# Nanobody substitutions against a Streptomyces phosphopantetheine-binding protein

The serine of an Asp-Ser-Leu motif, where carrier proteins typically bear their cofactor, is the most distinctive residue of the site on this target, a phosphopantetheine-binding protein from Streptomyces. All structures and effects on binding are computed, not measured.

Target sequence, possibly a single domain: MNDFTLDDLRGVLNQAAGEDGSFTFGDADAGLTYAELGYDSLVLLEVAAVISATWGVQVPDEAVDVSATPRGTVELVRGKRVAVPA

Starting nanobody: QVQLQESGGGLVQAGSSLRLACAATGSIPFLLSMGWYRQAPGKQRGMVAIISKNGRPYYADSVKGRFTISRDNAKNTVYLQMNSLKPEDTATYYCHAVFRKSPNPPGRASEYWGQGTQVTVSS

Predicted structure:
Amino acid sequence: MNDFTLDDLRGVLNQAAGEDGSFTFGDADAGLTYAELGYDSLVLLEVAAVISATWGVQVPDEAVDVSATPRGTVELVRGKRVAVPA
Amino acid sequence: QVQLQESGGGLVQAGSSLRLACAATGSIPFLLSMGWYRQAPGKQRGMVAIISKNGRPYYADSVKGRFTISRDNAKNTVYLQMNSLKPEDTATYYCHAVFRKSPNPPGRASEYWGQGTQVTVSS
Repeated sequence: MNDFTLDDLRGVLNQAAGEDGSFTFGDADAGLTYAELGYDSLVLLEVAAVISATWGVQVPDEAVDVSATPRGTVELVRGKRVAVPA
Repeated sequence: QVQLQESGGGLVQAGSSLRLACAATGSIPFLLSMGWYRQAPGKQRGMVAIISKNGRPYYADSVKGRFTISRDNAKNTVYLQMNSLKPEDTATYYCHAVFRKSPNPPGRASEYWGQGTQVTVSS
């Protein structure tokens, strides 16, 4: 099983956001929402698609909603629980 | 360093409108988001509305269709237009801003909070 980490998520986010990959968030910021970190829903849709294709995990679109957090996304992908409340 | 100055709170009757403003002043680094949170006595603080650096707004379900967040890029000021106010909207409203202070990967975003402005909606 591939280990999915916060570093992996940062890489996917940078790829999905395009060539403007100079900004990232630190480990201490993983509890902020994607909206608070400045990400938009189009980037997060692509993030979900890339994670599904690369790690073979079914990631529903709502799991990477702008109200979700990077920590929640990592937990979901590692297969421990659905991190996004309905 | 960033300072957030809130204005626009007050006492209004249900069904009225109110407009909050929050100006970011000082040494303004790179903006990630600005927004509003609220806390009523005995309740947890909750998100009301956030506007990202790209201008996209996000709202709590309880305020969608009634509240509008906007930003004036020239003034580093975010506004919350609150229409059709209900007694349930009574709370202290806090401005929240997230900035990147320096080129600091895996750097830390800096959060700033205003002191809060009271909104009271009477029935």

Each mutant is built on and compared with the template, the best design so far. Residues belong to the binder unless marked as the target's.

## 1. V98W and P106S

Val98 and Pro106 lie in CDR3, the third binding loop, and have no assignable contacts because the starting nanobody cannot be placed reliably. With both substitutions in place, predicted binding falls. Placement stays uncertain, and neither substitution can be blamed individually.

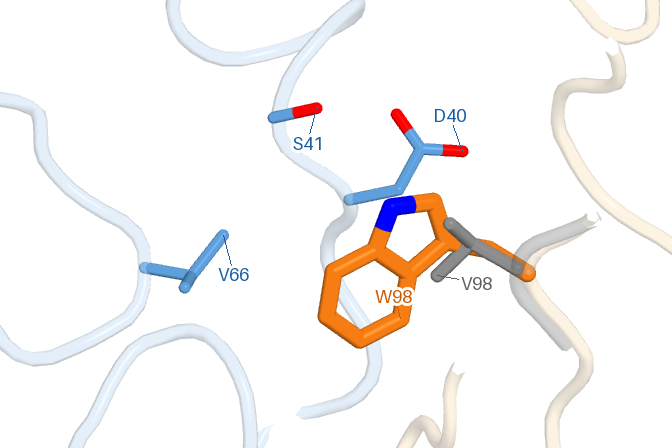
V98W near target Asp40, Ser41 and Val66, with the old binder laid onto the new pose (old side chain gray, new orange, target blue). Each close-up shows one of several predicted models, with close polar atoms joined by dashes; the discussion ignores those that don't recur across predictions.

## 2. S33Y

Ser33 in CDR1, also without known partners, becomes a bulky tyrosine. S33Y is predicted to weaken binding. No dependable pose emerges to explain why.

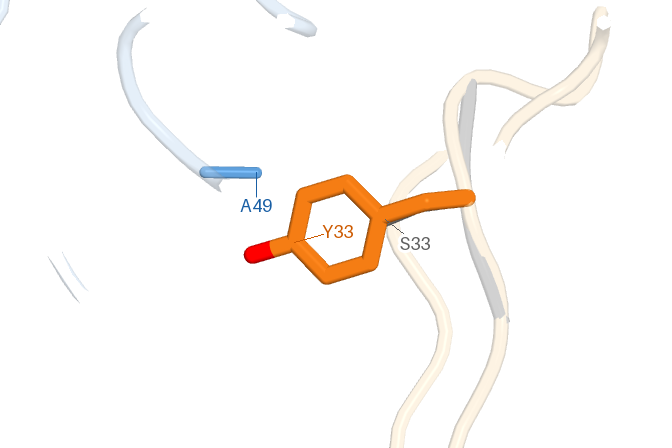
S33Y near target Ala49, with the old binder laid onto the new pose.

## 3. S52E

Ser52 in CDR2, likewise unplaced, becomes glutamate. In this mutant, modelled recognition of the target is poorer. An acidic target may disfavor added negative charge, but no reliable contacts support this.

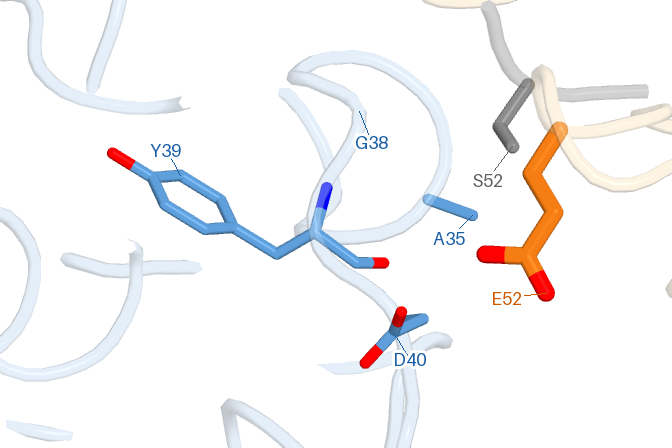
S52E near target Ala35, Gly38 and Asp40.

## 4. R108G

Arg108 in CDR3, with no established contacts, loses its side chain. With R108G, the binder is predicted to bind more avidly, and this mutant becomes the template. A credible pose appears, with a backbone-to-backbone hydrogen bond between Gly108 and target Thr24. Glycine's small size and flexibility probably let the main chains meet.

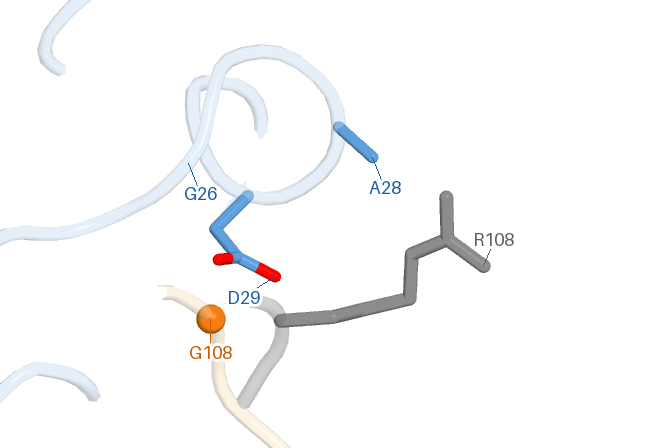
R108G near target Gly26, Ala28 and Asp29.

## 5. L32R

Leu32 in CDR1, which rests against target Phe23, becomes arginine. With L32R in place, predicted binding falls sharply. The pose becomes uncertain, suggesting that this template cannot accommodate the longer, charged side chain.

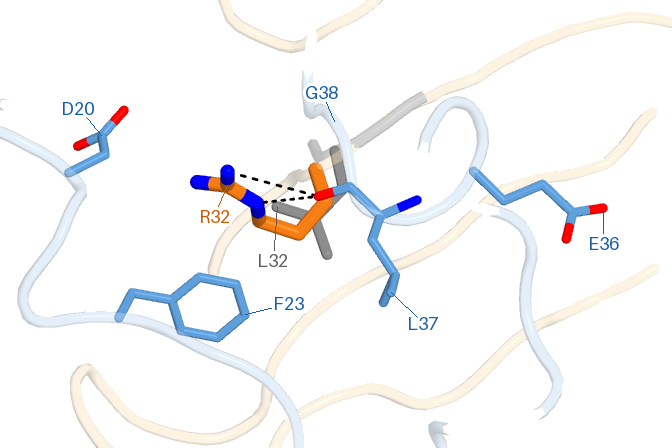
L32R near target Asp20, Phe23 and Leu37.

## 6. L32F and R56K

Leu32 touches target Phe23, while Arg56 in CDR2 forms a salt bridge with target Asp40. Together, L32F and R56K are predicted to weaken binding greatly. No reliable pose remains. Both substitutions preserve broad chemical character, so shape may matter at either position.

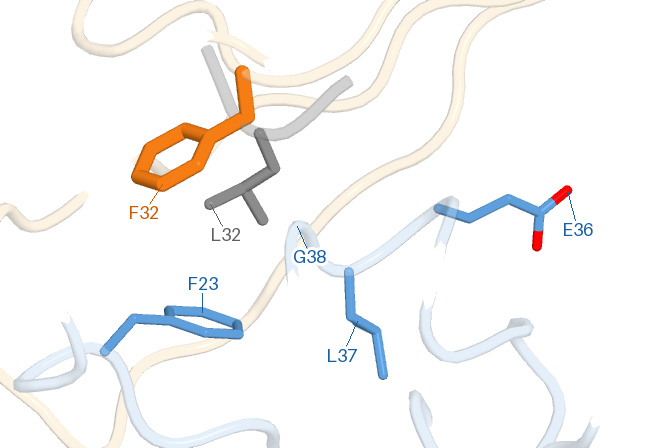
L32F laid onto the earlier pose, near target Phe23 and Leu37.

## 7. S52I

Ser52, which makes no lasting target contact, becomes isoleucine. Modelled recognition is far better, and S52I joins R108G in the template.

Ile52 lies against target Ala35, Gly38 and Asp40. Elsewhere, Ile50 gains contact with target Glu36, Asn54 hydrogen-bonds to target Asp40, and Tyr58 to the backbone of target Ser41. The branched hydrocarbon probably fills space beside the target's small alanine and glycine, seating the rest of CDR2.

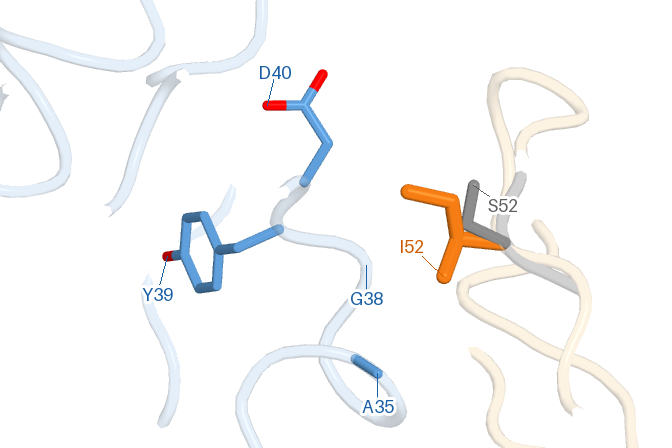
S52I near target Ala35, Gly38 and Asp40.

## 8. I50V

Ile50 in CDR2, touching target Ala35 and Glu36, is shortened to valine. With I50V, the binder is expected to bind less avidly. Val50 reaches only target Ala35, so reduced packing is the likely cause.

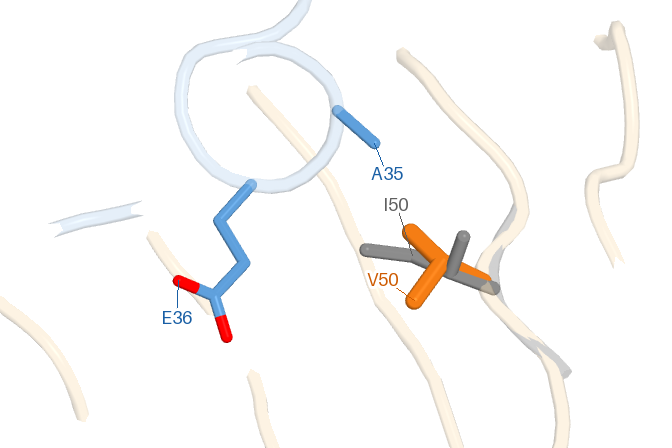
I50V near target Ala35 and Glu36.

## 9. L32M and I52M

Methionine replaces both Leu32, now against target Phe23 and Leu37, and Ile52, against target Ala35, Gly38 and Asp40. With both in place, predicted binding falls steeply. The binder loses its defined placement. Flexible chains may fit less snugly than branched ones, although the two effects cannot be separated.

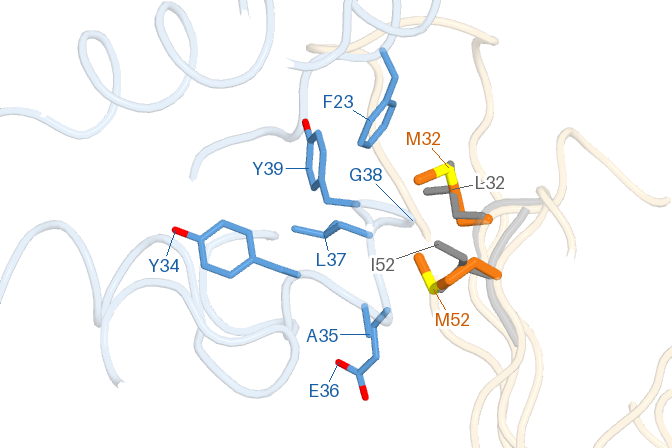
L32M and I52M laid onto the earlier pose, near target Phe23, Ala35, Leu37 and Gly38.

## 10. G108N

Gly108, which in this template only grazes target Phe23 through Gly26 and Asp29, becomes asparagine. G108N is predicted to leave binding about unchanged, and the template keeps glycine.

Asn108 hydrogen-bonds to the backbone of target Gly26 and meets target Asp29, while Pro106 gains contact with target Thr24. These gains may merely offset the loss of glycine's backbone freedom.

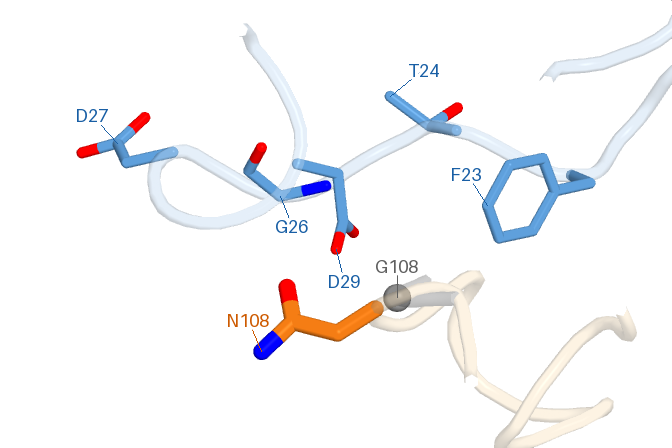
G108N near target Thr24, Gly26 and Asp29.

## 11. S33K and I50L

Ser33 touches target Glu36 and hydrogen-bonds to its backbone, while Ile50 contacts target Ala35 and Glu36. In the mutant carrying S33K and I50L, modelled recognition is far poorer. No trustworthy pose survives. Lysine may be too long despite its complementary charge, or leucine's different branching may fit poorly.

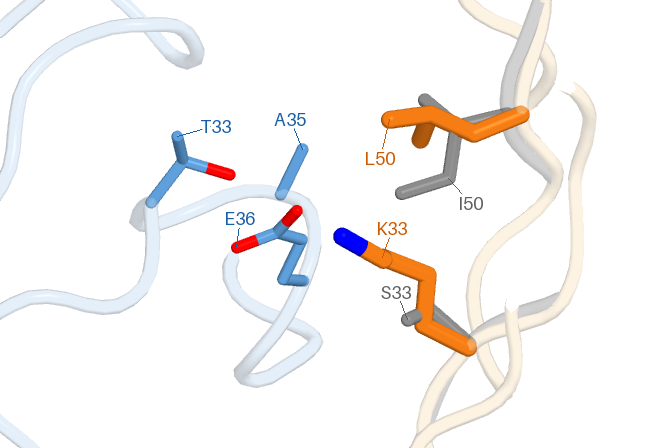
I50L and S33K laid onto the earlier pose, near target Thr33, Ala35 and Glu36.

## 12. I52R

Arginine replaces Ile52, which covers target Ala35, Gly38 and Asp40. With I52R, the binder is expected to bind far less avidly. Its placement becomes unreliable, suggesting that arginine's bulk outweighs any attraction to target Asp40.

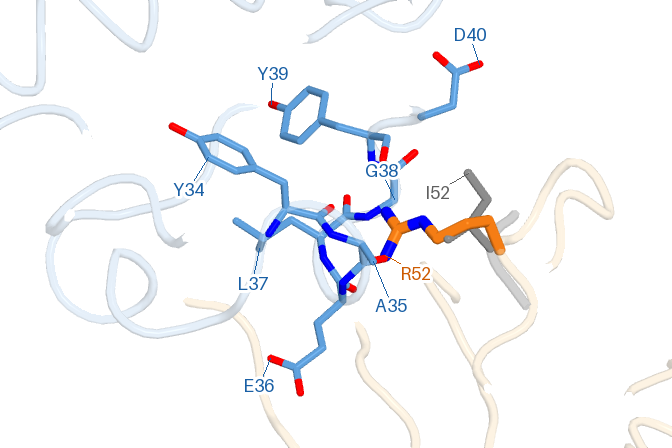
I52R laid onto the earlier pose, near target Ala35, Gly38 and Asp40.

## 13. L32F

Leu32, against target Phe23 and Leu37, becomes phenylalanine, this time alone. With L32F in place, predicted binding drops heavily. The pose is again undefined, perhaps because the rigid ring cannot fit where leucine does.

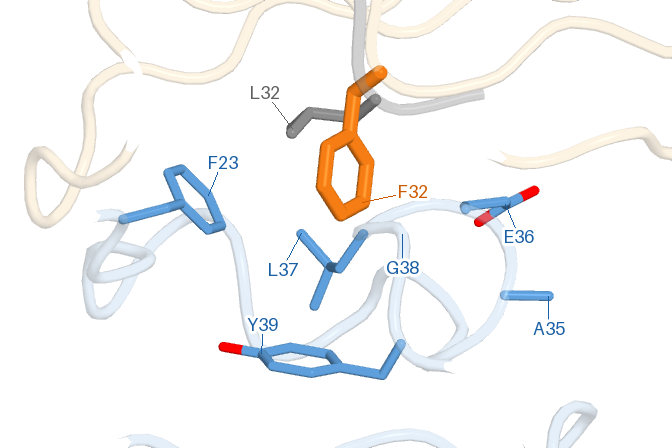
L32F laid onto the earlier pose, near target Phe23, Leu37 and Tyr39.

## 14. K53S

Lys53 in CDR2 forms a salt bridge with target Asp20 and leans on target Gly38. K53S is predicted to weaken binding greatly. Ser53 only brushes target Gly38, the binder shifts, and Ile50 loses target Glu36. Lysine's reach and charge probably help hold the orientation.

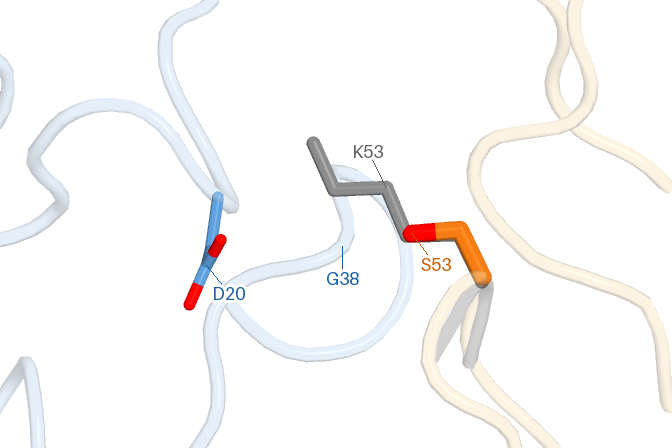
K53S near target Asp20 and Gly38.

## 15. S33D

Ser33, hydrogen-bonded to the backbone of target Glu36, becomes aspartate. Modelled recognition is much poorer in this mutant. No convincing pose remains, plausibly because a larger, negative side chain crowds and repels that glutamate.

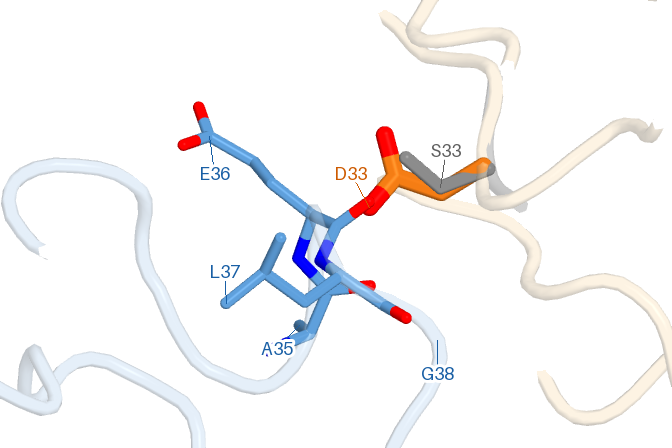
S33D laid onto the earlier pose, near target Ala35, Glu36 and Leu37.

## 16. I52T

Ile52, against target Ala35, Gly38 and Asp40, becomes the smaller, more polar threonine. With I52T, the binder is expected to bind less avidly.

Thr52 retains only target Gly38. Ile50 loses target Glu36 and Asn54 loses its hydrogen bond to target Asp40, although Ala109 gains packing against target Asp29. Threonine branches like isoleucine but apparently offers too little nonpolar surface.

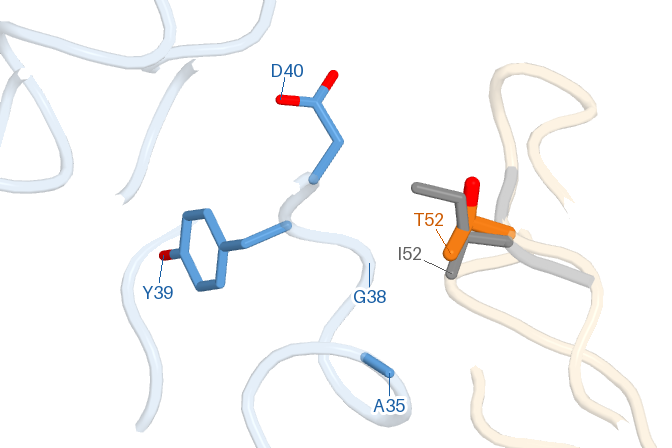
I52T near target Ala35, Gly38 and Asp40.

## 17. I52H

Histidine replaces Ile52 over the same three target residues. With I52H in place, predicted binding falls sharply. The binder cannot be placed with confidence, and a flat, polar ring probably suits this patch poorly.

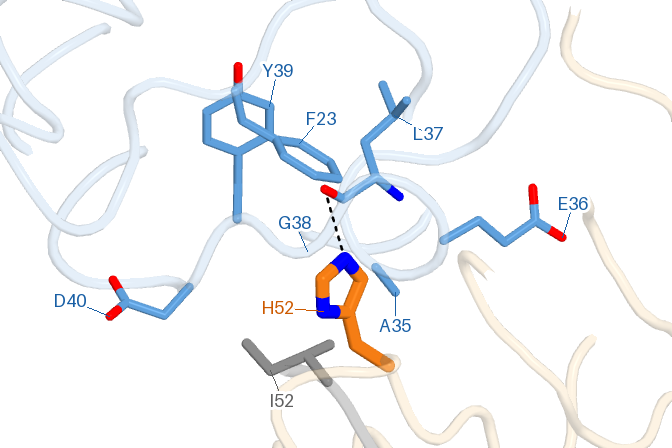
I52H laid onto the earlier pose, near target Ala35, Gly38 and Asp40.

## 18. L32R and A109V

Leu32 touches target Phe23 and Leu37, while Ala109 in CDR3 makes a backbone hydrogen bond to target Asp29. Together, L32R and A109V are predicted to strengthen binding, and both are kept.

Arg32 preserves leucine's contacts and adds a hydrogen bond to the backbone of target Leu37. Val109 keeps the backbone bond and nestles against target Phe23, Asp29 and Leu37, while Ile50 loses target Glu36. L32R alone fares badly in mutant 5, so arginine may need support from Ile52, Val109 or both. Neither new substitution can be credited separately.

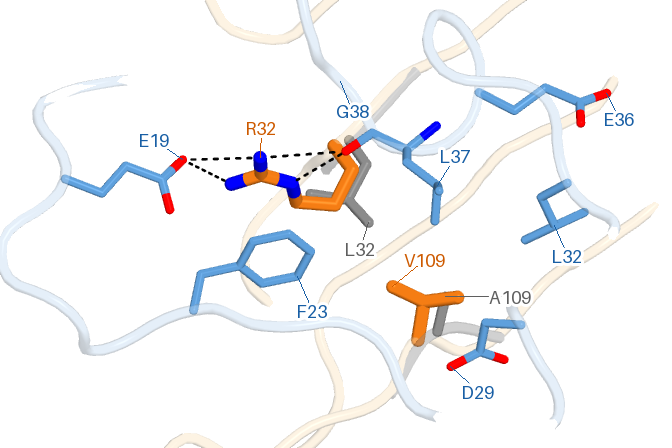
L32R and A109V near target Phe23, Asp29 and Leu37.

## What the predictions favor

The best design carries L32R, S52I, R108G and A109V. It has a confidently modelled interface and is predicted to bind far better than the starting nanobody.

Final sequence: QVQLQESGGGLVQAGSSLRLACAATGSIPFLRSMGWYRQAPGKQRGMVAIIIKNGRPYYADSVKGRFTISRDNAKNTVYLQMNSLKPEDTATYYCHAVFRKSPNPPGGVSEYWGQGTQVTVSS

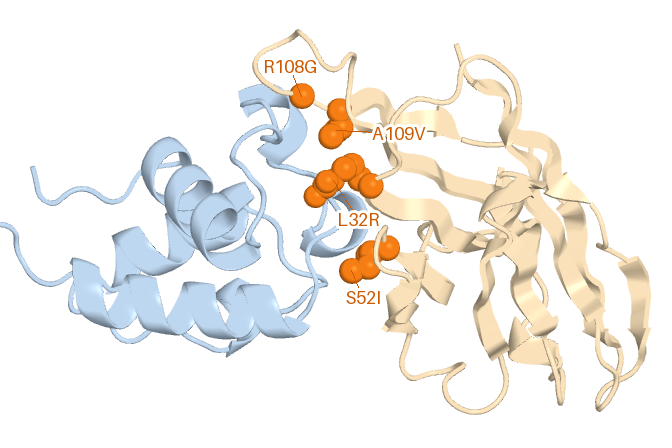
The final complex, with the target pale blue, the binder pale orange and side chains that differ from the start as orange spheres.

The predictions favor a branched, nonpolar isoleucine at binder position 52, over target Ala35 and Gly38. Around it, polar groups engage the target's cofactor motif: Asn54 and Arg56 pair with target Asp40, and Tyr58 with the backbone of target Ser41. Isoleucine is preferred to valine at position 50, and lysine to serine at 53, although the Lys53 salt bridge is not among the final contacts.

Target Glu36 is met by a small, neutral Ser33, together with framework Tyr37 and CDR3 His96 and Val98. Target Phe23 and Leu37 take packing from Arg32 and Val109, which are best retained together, and Arg100 also covers that phenylalanine. At position 108, glycine is favored over arginine, and asparagine serves about as well as glycine.

The predictions disfavor small, charged or polar residues at position 52, bulky or charged ones at 33, and phenylalanine at 32. Across these mutants, local fit appears to matter more than simply adding positive charge against an acidic target.